Biochemist: The target is an RNA polymerase sigma-70 factor from Bacteroidota, possibly just one domain of it. Sigma factors guide RNA polymerase to promoters.
Target sequence: MQAEQTLLRQLRNADPTAFRRVYDRYVQRIYYFTTSFLKSPELAQQIVRDVFTTLWERRSTLDEDIPLNGYLFTMTYGLVIAAFRERHSQCQPQEILQRLTTQSGTDTEEQVLYQELELLYQQAVAQLPPRRREIYLLSRHEGYTSQQIADRMNLSTRTIEDHLMQAYDTLGAYFQRHTY
The binder is a minibinder of 93 residues.
Starting design: MSEENYSVDEIIDEIEKIVSNLDDELAEFYKKGFKLLRPVLAGKPDDEKLKKDLEEVIKLFRYLKENSKKYTSKQKKLIFIRLMGMLIYTYFR

In silico complex, binder last:
Amino acid sequence: MQAEQTLLRQLRNADPTAFRRVYDRYVQRIYYFTTSFLKSPELAQQIVRDVFTTLWERRSTLDEDIPLNGYLFTMTYGLVIAAFRERHSQCQPQEILQRLTTQSGTDTEEQVLYQELELLYQQAVAQLPPRRREIYLLSRHEGYTSQQIADRMNLSTRTIEDHLMQAYDTLGAYFQRHTY
Amino acid sequence: MSEENYSVDEIIDEIEKIVSNLDDELAEFYKKGFKLLRPVLAGKPDDEKLKKDLEEVIKLFRYLKENSKKYTSKQKKLIFIRLMGMLIYTYFR
């Protein structure tokens, strides 16, 4: 959205009015998502603080082409999941599933997060060299075995498996760089 | 020891096996989810904390499969998204 790109550009340039507009747009949504998941107002306030402190500290590296809601909720989701795991290691499966199905006033945020993960995946696959990308797509999207790919491309199965291992390393590194 | 790396991949295989028959309406959704999940986690073969978390995820999906009628397709979808997100953001941020 052009208005959002302008806001991100202003924020990247340290415009405090732009920061305030982003804060006002998202603070309640982040807070309610966090409380619906963690059931702790204190943790929710801390996570809100951490999200916006991180946004301000990393403002110079913002990519104006990445949707702001995806950026903020990817960061929020990571913090919320970490806090959840620290506090629920002894819960029974039914209790955990209850928390995982708790509806929030931000149901669309989960769909946005899923879409952002899919976009990040497509970007990561695009980082693969062309031959490695083809091997990866045949294996993981089309379901070919390493032998079938080897036959198709006139390569050894060891070469195919080496390409797949390096593809996994590249995808993993890309996710690590681009998630909170 | 021969299966320690395999333990992550084998655990992911078991999870995919459980969810593939969990809900016919979600079969394609789960396939897309595992296309995303598997390569991200495959880079962490010897992380004992990851293995324990994956084993807990297996327990959750086995419980969900055994109690599938208690949950809607929307709830099963949300459970998967949130568990997948938990693993990805815990281990690759």
Where does it sit?

Structural biologist: It sits on a largely helical face of the target, rich in leucine and tyrosine, with charged residues such as Arg85, Glu110, Glu118 and Arg140 among them. Binder helix 2 lies near the target's Tyr114, Leu117, Tyr121 and Phe175. Helix 3 covers the target's Pro93 and Leu97, and helix 4 runs past Leu100, Thr101, Glu110 and Tyr77. Every structure and every outcome here is computed; nothing has been measured in the laboratory.

Biochemist: The first variant makes the change Leu83Gln, in helix 4 of the starting design. How does it fare?

Structural biologist: It ranks worse, so the starting design remains the working design. Leu83 rests against the target's Leu100. With glutamine, the model finds no placement of the binder it trusts, so new contacts can't be read. A likely reason is that a polar amide is a poor partner for a leucine.

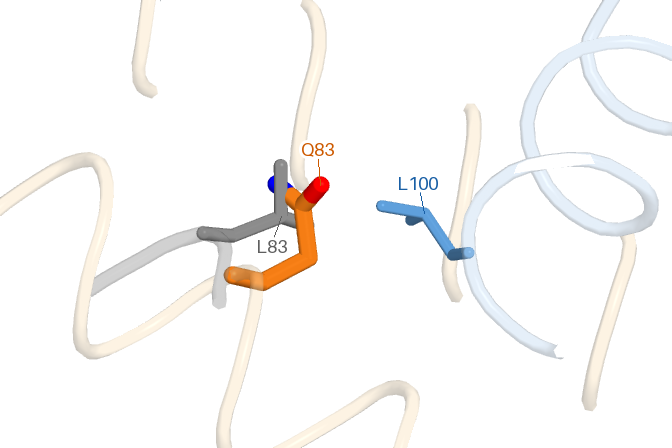
Close-up of Leu83Gln with the target's Leu100; the old side chain is gray, the new one orange and the target blue. In every panel, a dashed line is a polar contact in that particular model; a bond that most other predictions lack is treated as absent in the text.

Biochemist: Next is Tyr71Asp, in the loop between helices 3 and 4.

Structural biologist: This variant is far less likely to bind, by the model, and is dropped. Tyr71 lays its ring on the target's Leu97. The aspartate version has no dependable predicted pose. Presumably a small, charged side chain can't replace an aromatic ring against leucine.

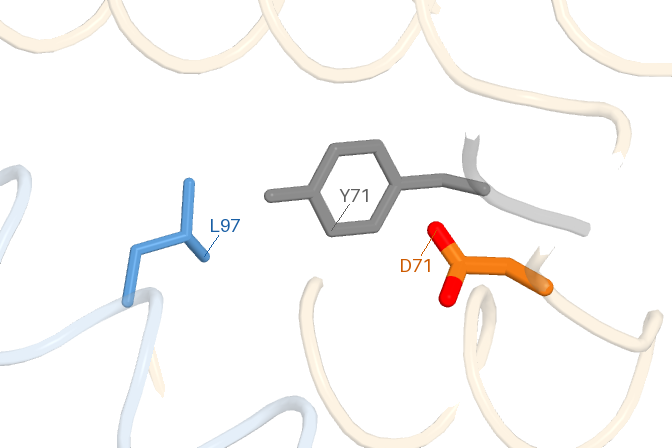
Close-up of Tyr71Asp with the target's Leu97.

Biochemist: At the same position, Tyr71Leu keeps the side chain nonpolar. What does that do?

Structural biologist: It is far inferior by the score, and the working design stands. Again the complex isn't predicted with confidence, so the contact with the target's Leu97 can't be compared. Since leucine is nonpolar too, the result suggests that the larger aromatic ring matters here, beyond simply avoiding charge.

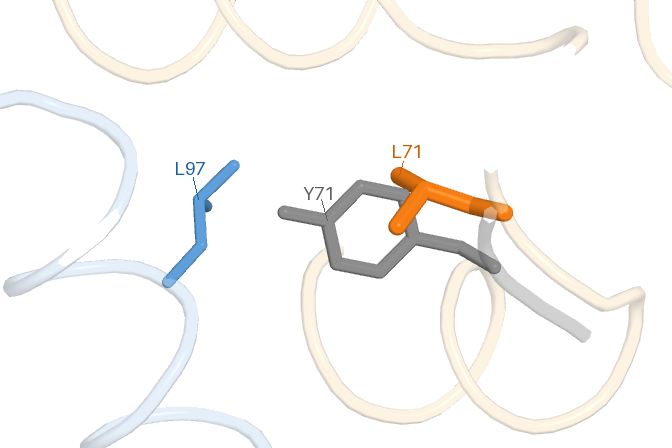
Close-up of Tyr71Leu, laid onto the earlier design's pose, with the target's Leu97.

Biochemist: Now Phe92Arg, in the loop after helix 4.

Structural biologist: It ranks about level with the working design, so it isn't carried forward. Phe92 packs against the target's Gly172. Arginine instead hydrogen-bonds to the target's Thr179 and to the backbone of its Tyr180. Elsewhere, binder Lys32 gains a salt bridge with the target's Glu118, while binder Arg93 loses its packing on Tyr180. Polar contacts seem to make up for the lost aromatic one.

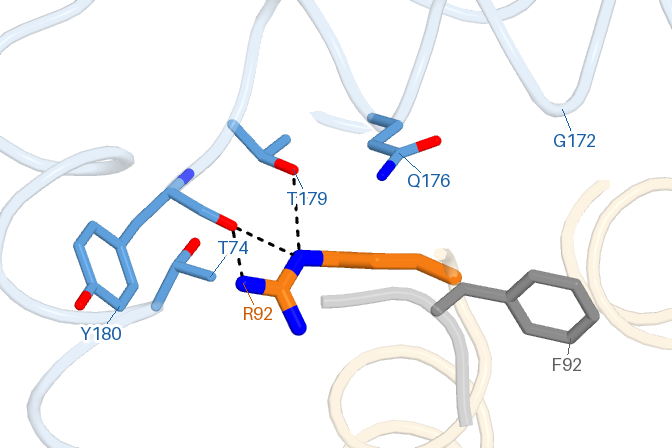
Close-up of Phe92Arg with the target's Thr74, Gly172, Gln176, Thr179 and Tyr180.

Biochemist: Gly85Lys puts a long, charged side chain on helix 4. Does the site accept it?

Structural biologist: It is predicted to weaken binding, and the working design is unchanged. Gly85 makes only slight contact with the target's Tyr77. Once lysine is there, the model no longer settles on a reliable pose. The added bulk may simply lack room so close to the target.

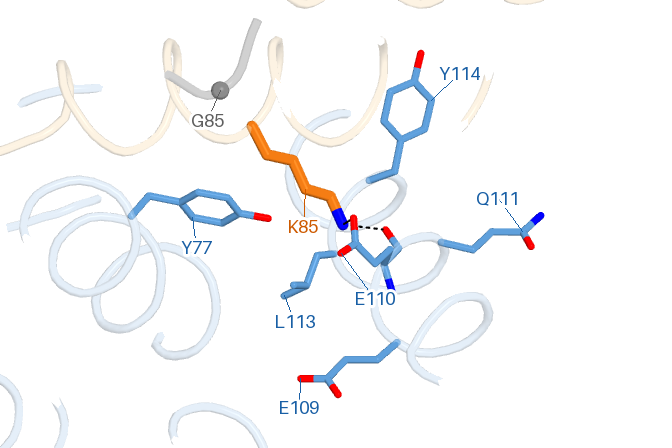
Close-up of Gly85Lys with the target's Tyr77, Glu109, Glu110, Gln111, Leu113 and Tyr114.

Biochemist: Then Arg82Tyr, also in helix 4.

Structural biologist: It ranks far worse and is set aside. Arg82 does several jobs: it forms a salt bridge with the target's Glu110, packs on Phe37 and Leu100, and its side chain hydrogen-bonds to the backbone of Leu100 and Thr102. The tyrosine variant yields no trustworthy complex. Tyrosine has no positive charge to offer Glu110, which probably counts heavily.

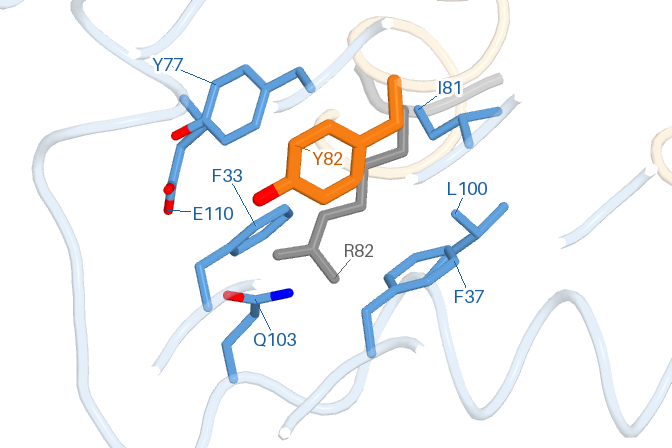
Close-up of Arg82Tyr with the target's Phe33, Phe37, Tyr77, Ile81, Leu100, Gln103 and Glu110.

Biochemist: What about Ile79Glu, on the same helix?

Structural biologist: By the model it is much less likely to bind, so the starting design is still the one to beat. Ile79 packs on the target's Leu97, Leu100 and Thr101. With glutamate, the predicted arrangement is too uncertain to interpret. The likely problem is a negative charge facing a mostly nonpolar patch.

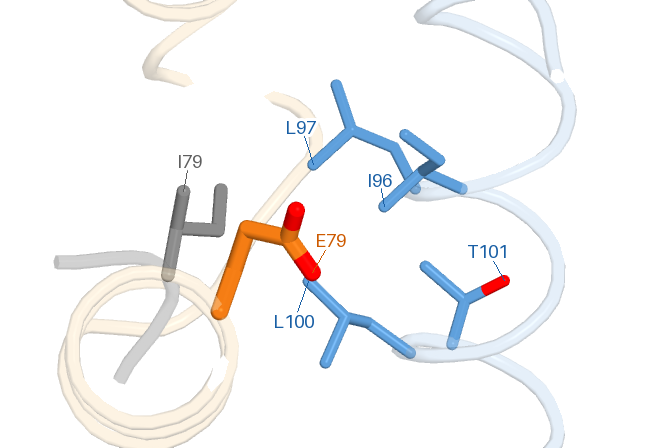
Close-up of Ile79Glu with the target's Ile96, Leu97, Leu100 and Thr101.

Biochemist: Pro39Gly removes a side chain from helix 2. What is the effect?

Structural biologist: It is superior by the score and becomes the working design. Pro39 packs on the target's Tyr121 and Leu171; Gly39 only grazes Tyr121, Tyr136 and Phe175. Nearby, the backbone of binder Arg38 now hydrogen-bonds to the target's Arg140, and the two like charges are no longer listed as close. The contacts don't fully explain the gain, though proline's bulk is evidently not needed here.

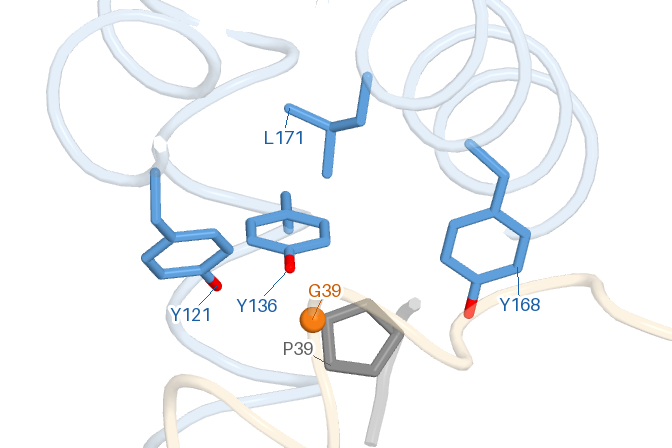
Close-up of Pro39Gly with the target's Tyr121, Tyr136, Tyr168 and Leu171.

Biochemist: With Gly39 in place, the next change is Tyr89Glu, near the end of helix 4.

Structural biologist: That variant ranks worse, and the Gly39 design is kept. Tyr89 packs on the target's Thr74, Tyr77, Leu113 and Leu117. Glu89 touches Gly78 instead and hydrogen-bonds to Tyr180. One reading is that a negative charge suits this largely nonpolar surroundings poorly, even with a new hydrogen bond.

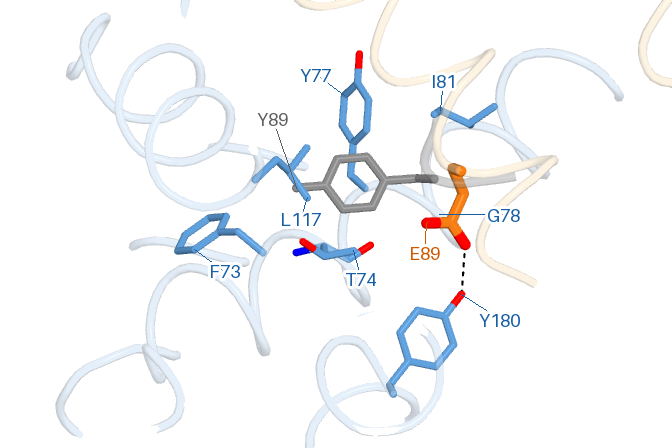
Close-up of Tyr89Glu with the target's Phe73, Thr74, Tyr77, Gly78, Ile81, Leu117 and Tyr180.

Biochemist: Leu36Met swaps one nonpolar side chain for another in helix 2.

Structural biologist: There is no real difference in predicted binding, so leucine stays. Both side chains pack on the target's Tyr114, Leu117 and Tyr121, and methionine adds Glu118. Farther off, binder Leu64 loses the target's Leu97 and binder Arg82 loses its packing on Glu110. Similar size and polarity probably explain the tie.

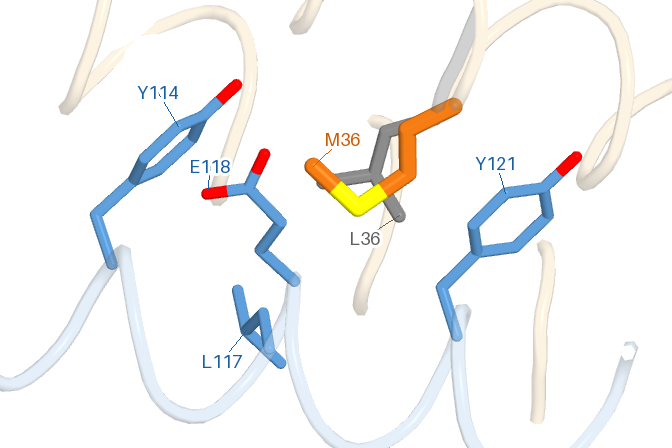
Close-up of Leu36Met with the target's Tyr114, Leu117, Glu118 and Tyr121.

Biochemist: Ile81Leu is subtler still: same atoms, different branching, in helix 4.

Structural biologist: It is predicted to strengthen binding, and it joins Gly39 in the working design. Ile81 packs on the target's Gln111 and Tyr114; Leu81 keeps Tyr114 and trades Gln111 for Glu110. The backbone of binder Gly33 gains a hydrogen bond to Tyr114, but binder Lys74 loses a salt bridge with the target's Asp107. Leucine's shape may fit better, though such mixed contacts don't settle it.

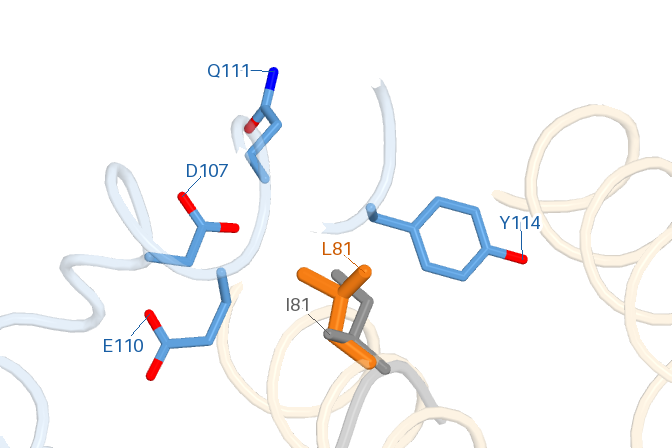
Close-up of Ile81Leu with the target's Asp107, Glu110, Gln111 and Tyr114.

Biochemist: Back to position 89, this time with Tyr89Gly.

Structural biologist: This one ranks better and is carried forward alongside Gly39 and Leu81. Tyrosine's packing on the target's Thr74, Tyr77, Leu113 and Leu117 disappears, leaving glycine with only light contact. Meanwhile binder Ile79 regains Leu100, and binder Arg82 packs on Phe33 and hydrogen-bonds to the backbone of Thr102. The large ring seems dispensable, and unlike glutamate, glycine brings no charge.

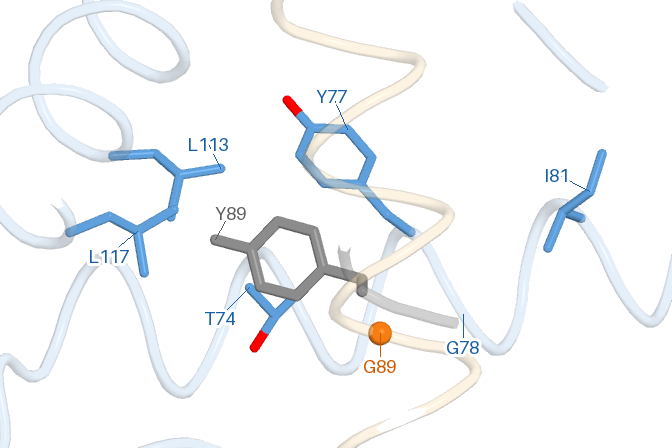
Close-up of Tyr89Gly with the target's Thr74, Tyr77, Gly78, Ile81, Leu113 and Leu117.

Biochemist: Arg82Lys preserves the positive charge at position 82. Is that enough?

Structural biologist: No, it is far inferior by the score, and arginine stays. Lysine keeps the salt bridge with the target's Glu110 and the hydrogen bonds to the backbone of Leu100 and Thr102. What it loses is the packing on Phe33. Charge alone therefore appears insufficient, and arginine's larger head group may be part of what is needed.

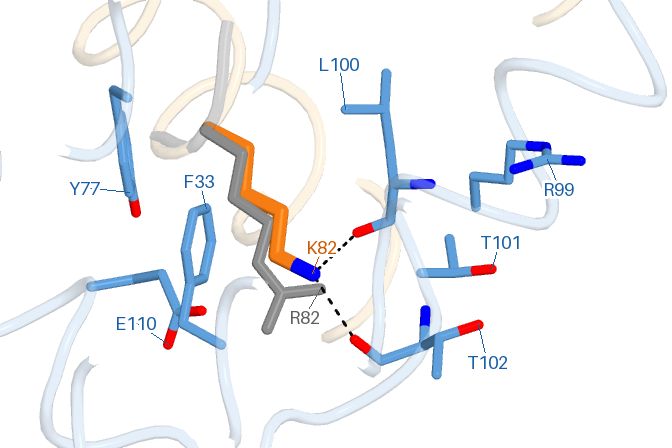
Close-up of Arg82Lys with the target's Phe33, Tyr77, Arg99, Leu100, Thr101, Thr102 and Glu110.

Biochemist: Ile88Val trims one carbon from a helix 4 side chain.

Structural biologist: It is less likely to bind, by the model, so isoleucine is retained. Both residues pack on the target's Thr74 and Leu117, so the listed contacts don't account for the drop. Valine's smaller size may make that packing less complete.

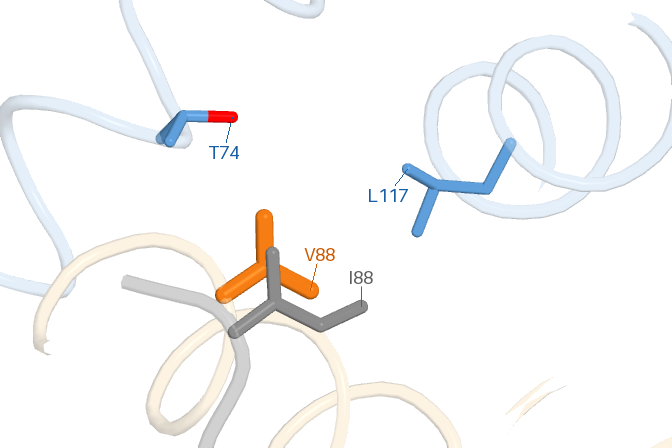
Close-up of Ile88Val with the target's Thr74 and Leu117.

Biochemist: Leu36Glu returns to helix 2, with a charge this time.

Structural biologist: Binding is predicted to weaken greatly, and the variant is rejected. Leu36 packs on the target's Tyr114, Leu117, Glu118 and Tyr121. No confident complex emerges with glutamate. Its negative charge would probably be unwelcome among nonpolar side chains and near Glu118.

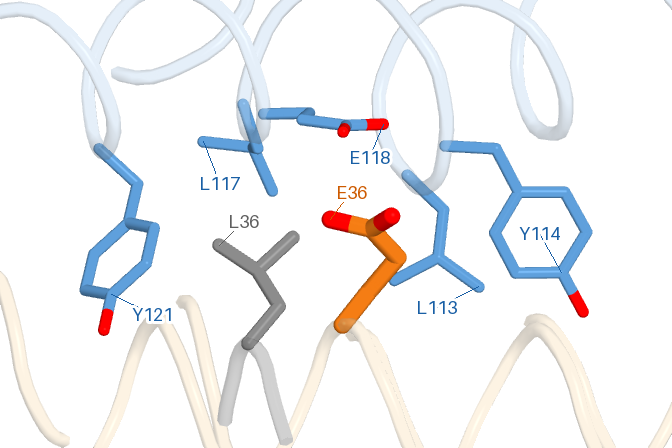
Close-up of Leu36Glu with the target's Leu113, Tyr114, Leu117, Glu118 and Tyr121.

Biochemist: Val40Phe enlarges a nonpolar side chain in the same helix.

Structural biologist: The score hardly moves, so valine remains. Val40 packs on the target's Phe175; Phe40 keeps that contact and adds Leu117 and Leu120. In exchange, binder Leu36 loses Leu117. The new packing may partly replace the old rather than add to it.

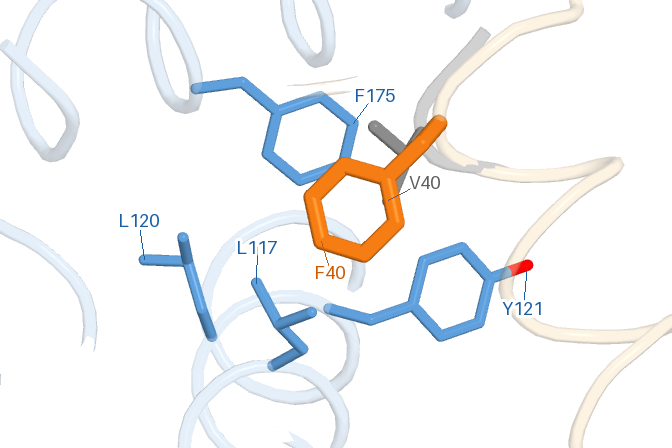
Close-up of Val40Phe with the target's Leu117, Leu120, Tyr121 and Phe175.

Biochemist: Ala42Gly removes just a methyl group from helix 2.

Structural biologist: Even so, it ranks far worse, and alanine is kept. Ala42 packs on the target's Tyr168, whereas Gly42 makes only faint contact with Tyr168 and Arg140. Binder Ile88 also loses Thr74. Losing the methyl's nonpolar contact is a plausible cause, though the size of the drop is more than these contacts explain.

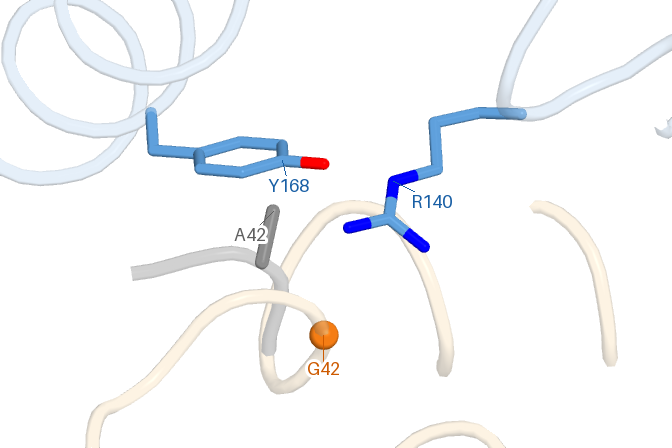
Close-up of Ala42Gly with the target's Arg140 and Tyr168.

Biochemist: And Ala42Val, which goes the other way in size?

Structural biologist: It is also far inferior by the score, so the working design doesn't change. Val42 keeps the target's Tyr168 and adds Leu171, yet other contacts slip: binder Val40 loses Phe175, Leu78 loses Glu110 and Ile79 loses Leu100. The extra bulk may be too much for a tight spot.

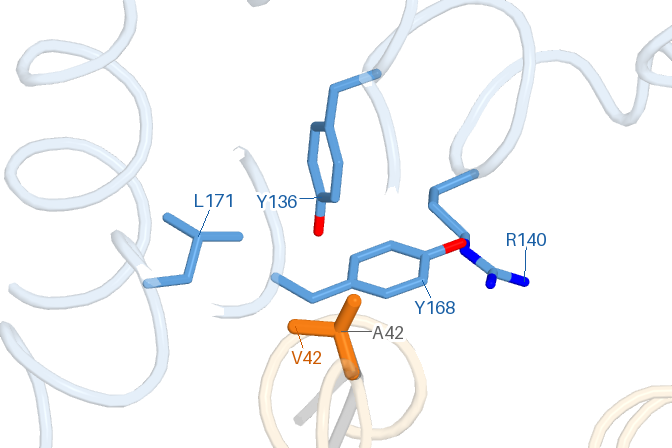
Close-up of Ala42Val with the target's Tyr136, Arg140, Tyr168 and Leu171.

Biochemist: Which design comes out on top overall?

Structural biologist: The one carrying Pro39Gly, Ile81Leu and Tyr89Gly. It ranks far better than the starting design, and its interface is predicted with confidence.
Final design: MSEENYSVDEIIDEIEKIVSNLDDELAEFYKKGFKLLRGVLAGKPDDEKLKKDLEEVIKLFRYLKENSKKYTSKQKKLIFLRLMGMLIGTYFR

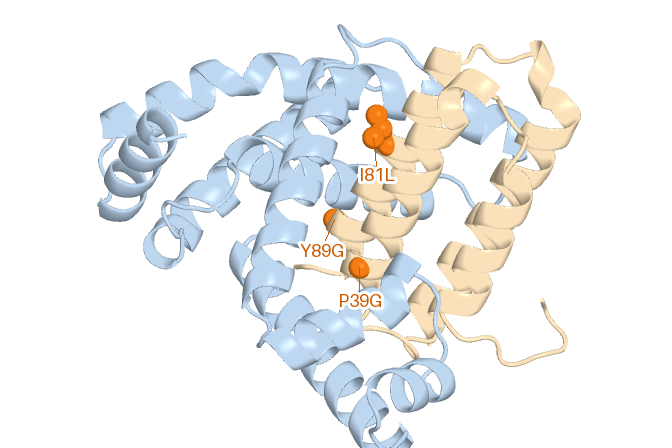
The whole final complex, with the target pale blue, the binder pale orange and the side chains changed from the start shown as orange spheres.

Biochemist: So what does this target want from a binder?

Structural biologist: The predictions favor a nonpolar helix 4 anchored by one arginine. Arg82 meets the target's Glu110, Leu100 and Phe33, and neither tyrosine nor lysine replaces it. Around it, Ile79 and Leu83 should stay nonpolar: glutamate at 79 and glutamine at 83 both do worse. Position 81 favors leucine over isoleucine, and position 88 favors isoleucine over valine.

On helix 2, position 36 needs a nonpolar side chain facing the target's Tyr114, Leu117 and Tyr121; leucine and methionine are equivalent, while glutamate is much worse. Ala42 is the best size tried against Tyr168, with glycine and valine both far behind. In the loop, Tyr71 should keep its aromatic ring over Leu97.

Some places reward less. Glycine is preferred to proline at 39 and to tyrosine at 89, and lysine is unfavorable at Gly85. Others are tolerant: valine or phenylalanine serves at 40, and phenylalanine or arginine at 92.

The chief things to avoid are negative charges facing the leucine and tyrosine surface, and added bulk where the binder sits close. More contacts don't guarantee a better rank, as Ala42Val shows. Leu60 and Tyr63 on helix 3, which pack around the target's Pro93 and Leu97, and Asp53, which pairs with Arg85, also belong to the modelled interface, but no change tests them. Whether any of these designs really binds remains unknown.